# Substitutions in a minibinder against a Leifsonia PASTA domain protein

The surface this binder covers is made mostly of loops, rich in glycine and proline, with exposed backbone and a few aromatic side chains. It belongs to a PASTA domain-containing protein from an unclassified Leifsonia, and the sequence shown may be a single domain.

Target: MSPDPSNKELQRETAVVYRNEWQPVVEKIRFTQEGDRPGFGASWSVNAVATVLGVEYQVIIGPDIGPAYVGGSDVPPESPPTTPSGPLTVIYSDGTTEVIE

Starting minibinder, 92 residues: QRRRRRRQFYIEESPETEEAKRVFLRYFARHLARSPDDRARLLEEMEIEIYLFVHSDAVIIIINVRGESRALPYSLEKYEELLEEAKRELRQ

Backbone model:
């Protein structure tokens, strides 16, 4: 019935999960390459650049894992538990852009 | 102070983390080598490296083989399952 999600659909889900569960004030997520499942039982994941309060953070994220900040940069500040989310601009690996409200 | 950093991935240098790295080094050398001779070379010439990045509910295993890196992300639960399986396999 339902086909497996496309890479772009997994990217979108990942962006929504990141905002909902980890960083409600994320402003933009840019996916520069497709994600994959790298084997050995590892979760699906994708490299991204998250813009949080005007600062870019290199991160590995996935719909089933929390963010892993890489590239030697600091990590974004934690938000208070009740912080409301704002709109999220997503730039997909295929170059298209969506704003998720 | 420690609470401010516990949600970050970091290179952890505890005895538990160092033991896990040794286990994964042997485990992945066995599974990634092309032959028994290649496995010996990976280990003896230090051509395989393991890095563990730990987060509150996730672990990323970075495997570098001859300069090429692969990232393997796991939930904490799946990471613990992998570590147990790796230990079990190496006892045989």
């Amino acid at each position: 019935m339902s086909p497996d999600p496309s890479n772009k659909e997994l990217q979108r889900e990942t962006a929504v999960v990141y905002r909902n569960e980890w960083q409600p004030v994320v402003e933009k997520i840019r996916f520069t390459q497709e994600g994959d499942r790298p084997g050995f039982g590892a979760s699906w994941s994708v490299n991204a650049v998250a813009t949080v309060l005007g600062v870019e953070y290199q991160v590995i994220i996935g719909p089933d894992i929390g963010p892993a900040y890489v590239g030697g940069s600091d990590v974004p500040p934690e938000s208070p538990p009740t912080t409301p989310s704002g709109p999220l601009t997503v730039i997909y690996s295929d170059g298209t852009t969506e704003v998720i409200e | 102070q420690r609470r401010r950093r516990r949600r970050q991935f970091y290179i952890e240098e505890s005895p538990e983390t160092e033991e896990a790295k040794r286990v994964f080094l042997r485990y992945f050398a066995r599974h990634l080598a092309r032959s028994p001779d290649d496995r010996a070379r990976l280990l003896e010439e230090m051509e395989i490296e393991i890095y563990l990045f730990v987060h509150s509910d996730a672990v990323i295993i970075i495997i570098n083989v001859r300069g090429e890196s692969r990232a393997l992300p796991y939930s904490l639960e799946k990471y613990e399952e992998l570590l147990e399986e790796a230990k079990r396999e190496l006892r045989q």

Every structure and every gain or loss in binding described here is a computed prediction, untested by experiment.

At the start, binder F28, H31 and L32 gather around target F40, while binder strand residues 72 to 74 run along target P38 to S43. Below, target residues are always labelled as such, and all others are the binder's. Each mutant is made from the current lead, the best design so far.

## I60Q and R70E

What follows when two strand positions become glutamine and glutamate?

Result: Predicted binding is about unchanged, and the starting design remains the current lead. I60 rests on target A68, whereas Q60 only grazes target I60 and V70. Position 70 is peripheral with either charge. New contacts from F9 and H55 may offset the lost packing.

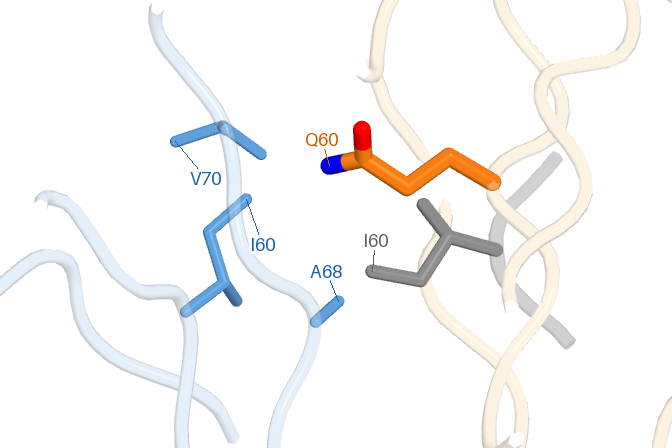
I60Q near target I60, A68 and V70, with the old side chain gray, the new one orange and target residues blue. In every panel, a dashed line is a polar contact in that particular model; the discussion ignores those that don't recur across predictions.

## H55R

How does arginine compare with histidine in this loop?

Result: H55R is a better predicted binder and becomes the current lead. The longer side chain keeps contact with target W22 and also reaches target G66. The binder shifts, and R7 meets target W22 and hydrogen-bonds to the backbone of target E21, so part of the gain may be indirect.

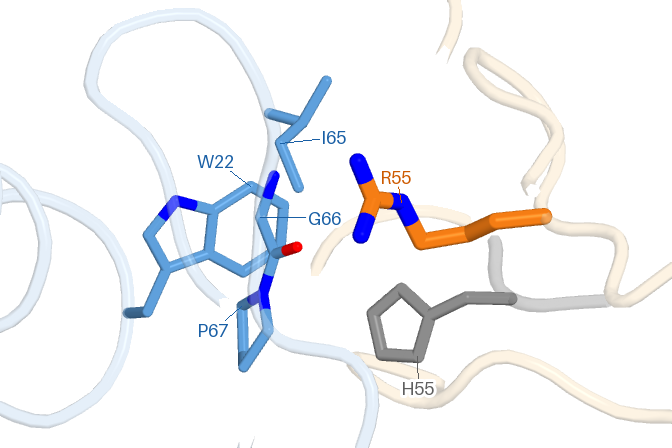
H55R with target W22, I65, G66 and P67.

## L72N and S75D

What if the third strand takes asparagine and aspartate?

Result: The pair is predicted to destabilize the complex. L72 lies against target P38, F40 and A42, but polar N72 keeps only the proline, suggesting that this patch prefers a hydrophobic partner. D75 loses serine's faint touch on target S43, and R55 leaves target W22 and G66.

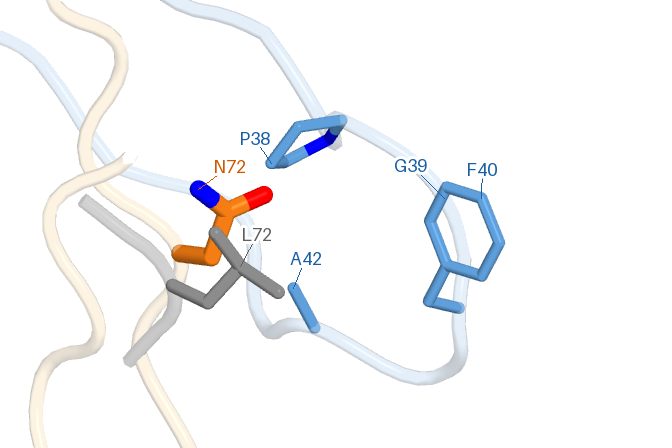
L72N beside target P38, F40 and A42.

## R6Y, P73L and Y74F

What comes of a loop tyrosine plus leucine and phenylalanine in the third strand?

Result: This mutant is a poorer predicted binder. In the current lead, P73 pairs backbone to backbone with target S43, and Y74 hydrogen-bonds to the backbone of target F40. The mutant cannot be placed reliably, so the fate of these bonds is unknown.

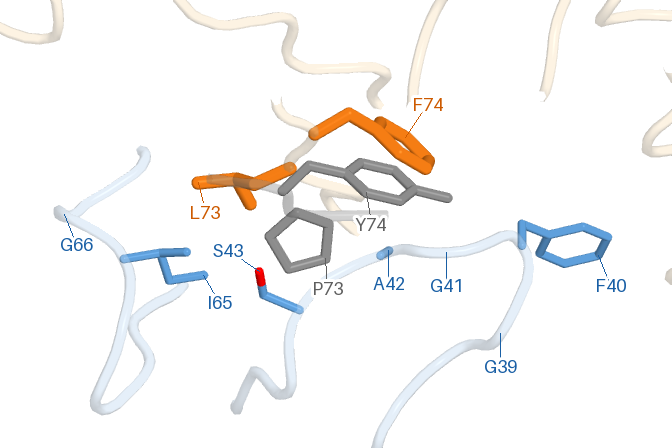
P73L and Y74F along target G39 to S43.

## R55F, A71Q and Y74L

How does a loop phenylalanine combine with glutamine and leucine in the strand?

Result: Predicted stability hardly moves, and the current lead stays. F55 trades target W22 and G66 for target A68 and Y69. L74 loses tyrosine's hydrogen bond and keeps only target A42, while Q71 gains a hydrogen bond to target N47. Gains and losses may cancel as the binder repositions.

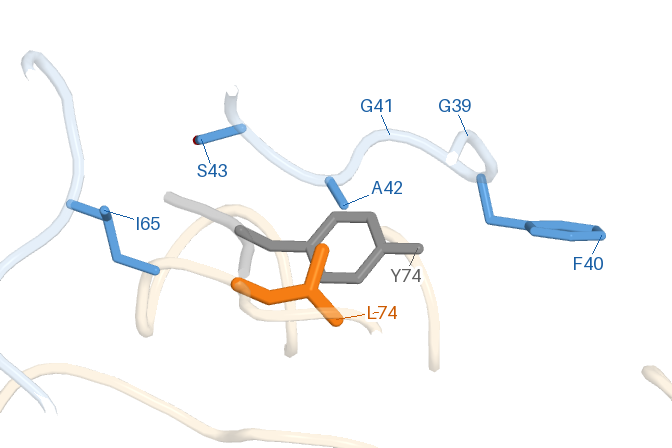
Y74L near target F40, G41 and A42.

## R6N and F28I

What happens with asparagine in the N-terminal loop and isoleucine in the first helix?

Result: The substitutions are predicted to destabilize the complex. Beforehand, R6 only brushes target E78, and F28 sits against target F40. With no dependable model of the new complex, contacts cannot show which change is responsible.

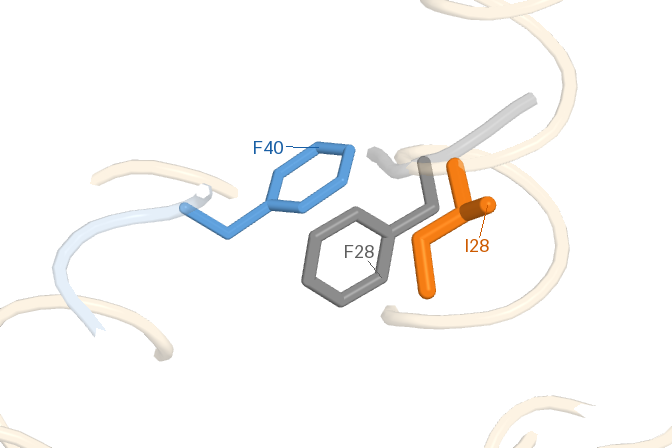
F28I beside target F40.

## R7S, F9K and H31T

How do serine and lysine in the loop fare alongside threonine in the helix?

Result: They make a poorer predicted binder. S7 gives up arginine's hydrogen bonds to the backbone of target E21 and W22, and K9 lacks phenylalanine's packing against target P67 and A68. The binder shifts, but T31 still meets target F40, so the loop losses seem the likelier cause.

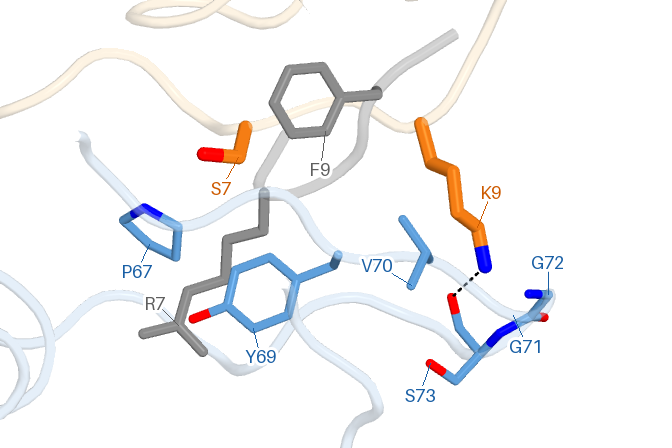
F9K and R7S near target P67, Y69 and V70, with the old binder laid onto the new pose.

## V54P and R70T

What is the effect of a loop proline and a strand threonine?

Result: The mutant is a far better predicted binder and becomes the current lead. Neither new residue holds a lasting target contact. Instead the binder resettles: R55 forms a salt bridge with target E78, F53 meets target A68, and S56 meets target G66, while R7 loses contacts with target E21 and W22. Proline may stiffen the loop in a useful shape, but neither substitution is tested alone.

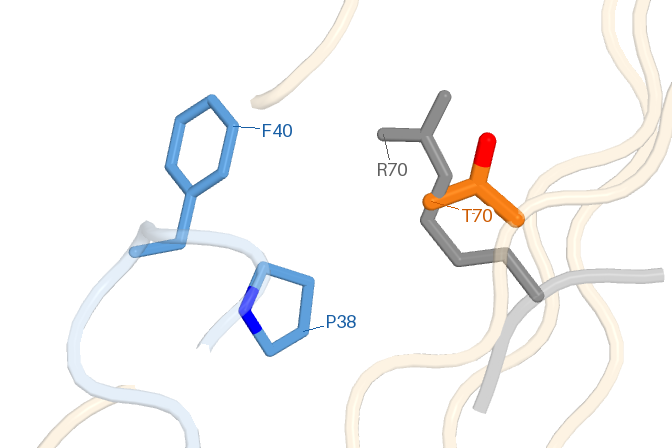
R70T near target P38 and F40.

## F9K

What does lysine at position 9 do by itself?

Result: F9K is a comparable predicted binder and is not carried forward. Phenylalanine's contact with target V70 gives way to packing against target Y69 and a hydrogen bond to its backbone, while binder I60 parts from target I60. The exchange appears even.

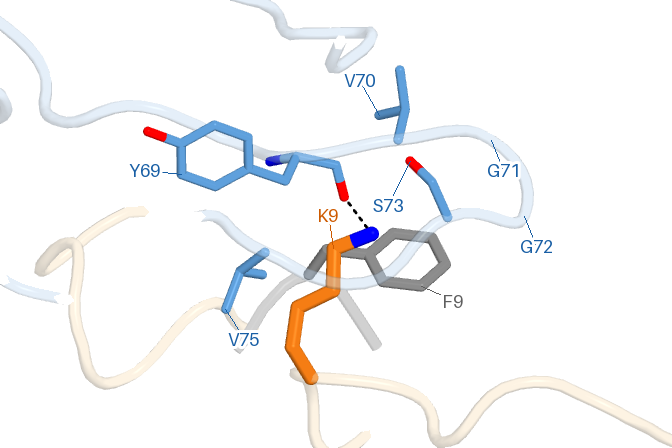
F9K with target Y69, V70 and V75.

## A58T, P73A and R91A

What if the second strand gains a threonine and two other sites become alanine?

Result: The trio is predicted to stabilize the complex and becomes the current lead. Where alanine only grazes target G66, T58 hydrogen-bonds to its backbone, a plausible source of the gain. A73 sheds proline's packing but keeps the backbone bond to target S43, and position 91 lies outside the interface. R55 adds a hydrogen bond to the backbone of target P76, and S56 reaches target W22.

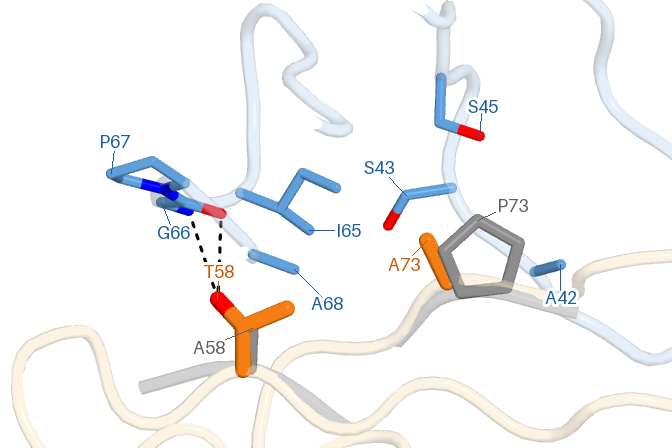
P73A and A58T with target S43, S45, I65 and G66.

## F9K, S56L and S69T

How does K9 fare together with a loop leucine and a strand threonine?

Result: This is a far poorer predicted binder. L56 still touches target W22 and P67 but loses serine's hydrogen bond to the latter's backbone, and R55 loses its bond to target P76. Neither K9 nor T69 holds the target, and F9K alone is neutral in the previous lead, so suspicion falls on the bulky leucine.

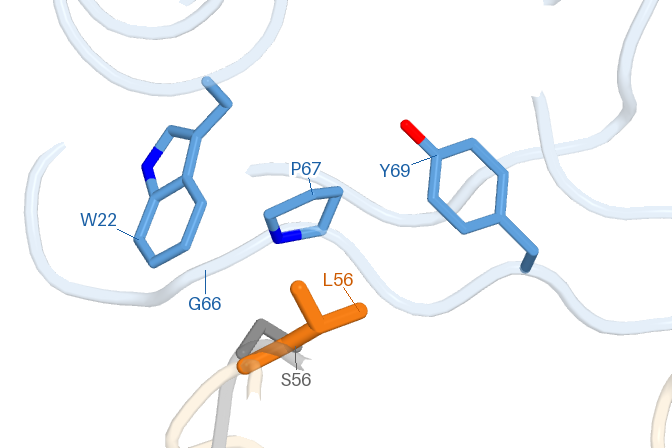
S56L among target W22, G66, P67 and Y69.

## R4L, R6H and Y74I

What follows from replacing two N-terminal arginines and the strand tyrosine?

Result: The changes are predicted to destabilize the complex. I74 keeps target A42 but loses target G41 and the hydrogen bond to target F40. R55 and S56 also lose contacts, and new packing of L4 against target V70 apparently does not compensate.

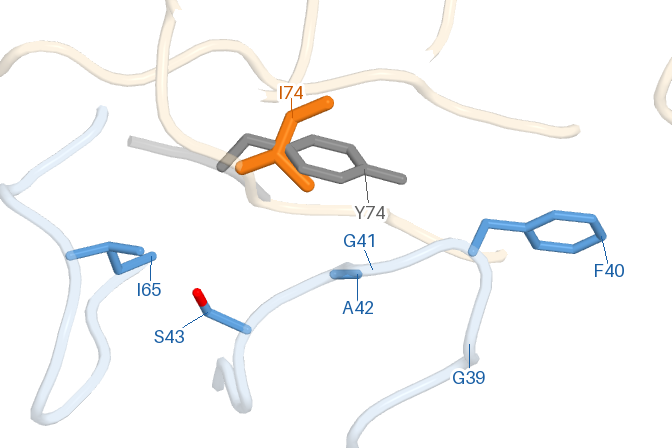
Y74I beside target F40, G41 and A42.

## R6A, T70I and A73Q

How does glutamine at 73 do, alongside alanine at 6 and isoleucine at 70?

Result: A poorer predicted binder emerges. Q73 retains the bond to target S43, adds one to the backbone of target G66 and touches target I60 and I65. Positions 6 and 70 contribute little before or after. However, R55 loosens from target P76 and E78, and S56 from target W22, which may outweigh the additions.

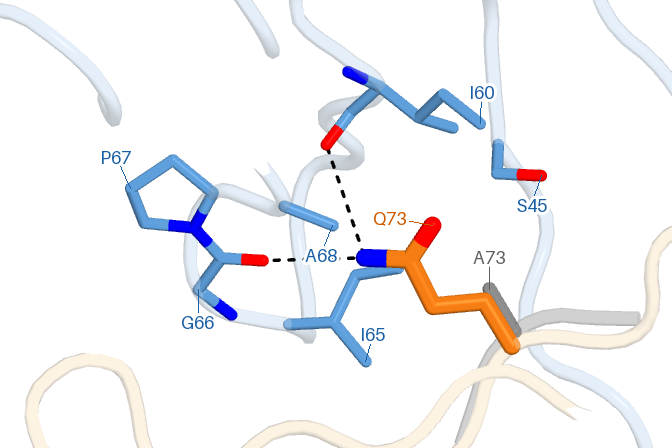
A73Q near target I60, I65 and G66.

## R55K, A73P and Y74V

What happens when proline returns at 73, with lysine at 55 and valine at 74?

Result: The set is predicted to destabilize the complex greatly. K55 preserves the salt bridge to target E78 but lacks arginine's packing and its hydrogen bond to target P76. V74 touches only target A42. P73 regains packing, seemingly too little to cover losses at both sites.

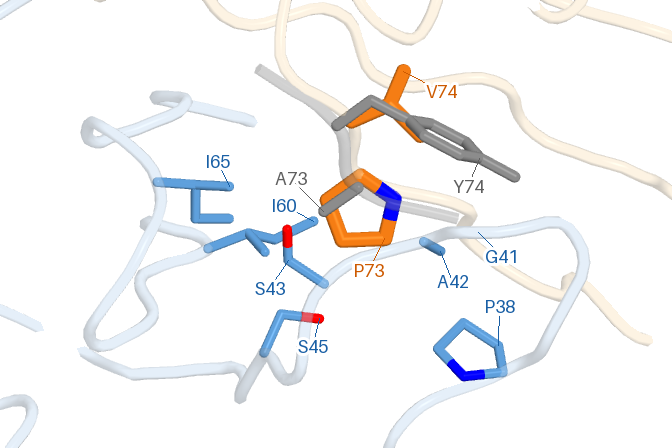
A73P and Y74V with target A42, S43, S45 and I65.

## F28I, F53W and K78L

What does a larger ring at 53 bring, together with two helix substitutions?

Result: Predicted binding stays level, and the current lead is kept. W53 retains target A68 and Y69, hydrogen-bonds to the latter's backbone and reaches target V70, but R55 loses its bond to target P76. I28 still meets target F40, and position 78 remains marginal.

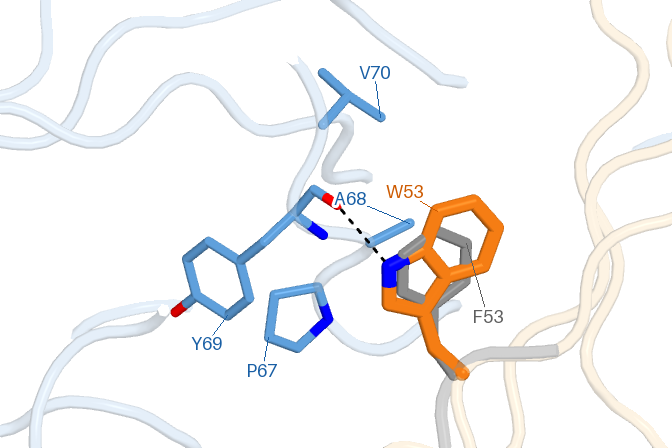
F53W against target A68, Y69 and V70.

## R55I and A73K

What if position 55 loses its positive charge and position 73 gains one?

Result: The mutant is a far poorer predicted binder. Isoleucine cannot form arginine's salt bridge to target E78, and lysine might crowd the strand near target S43. Both ideas are inferences, since no trustworthy bound arrangement emerges.

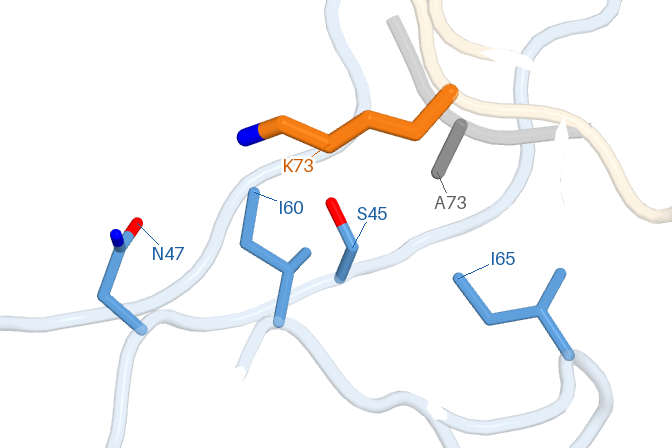
A73K near target S45, N47, I60 and I65.

## What does this target want from a binder?

The best design overall carries V54P, H55R, A58T, R70T, P73A and R91A. It is a far better predicted binder than the start, with a confidently modelled interface.

Final design: QRRRRRRQFYIEESPETEEAKRVFLRYFARHLARSPDDRARLLEEMEIEIYLFPRSDTVIIIINVRGESTALAYSLEKYEELLEEAKRELAQ

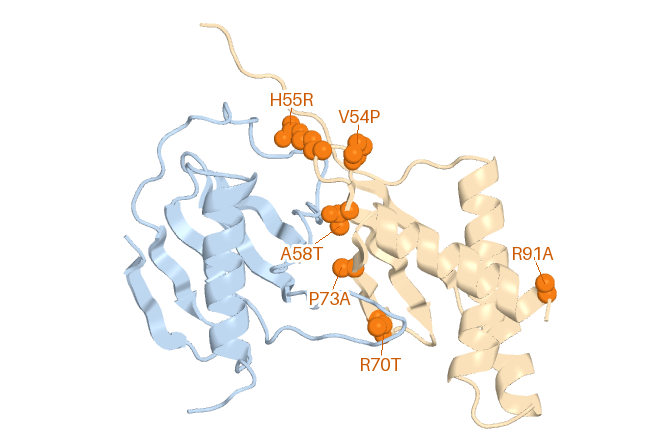
The final complex, target pale blue and binder pale orange, with side chains that differ from the start as orange spheres.

The predictions favor hydrophobic cover for the target's exposed side chains. Y27, F28, H31 and L32 surround target F40, L72 covers target P38 and A42, and an aromatic residue at 53 lies on target A68 and Y69, with I60 alongside.

They also favor hydrogen bonds to the target's loop backbone: small hydroxyl residues at 56 and 58 for target P67 and G66, tyrosine at 74 for target F40, and a compact residue at 73 whose backbone pairs with target S43. Arginine at 55, following P54, combines such a bond with packing and a salt bridge to target E78.

The changes to avoid, though seen only in combination, are a polar residue at 72, bulk at 56, long side chains at 73, and replacement of R55 or Y74 without compensating contacts.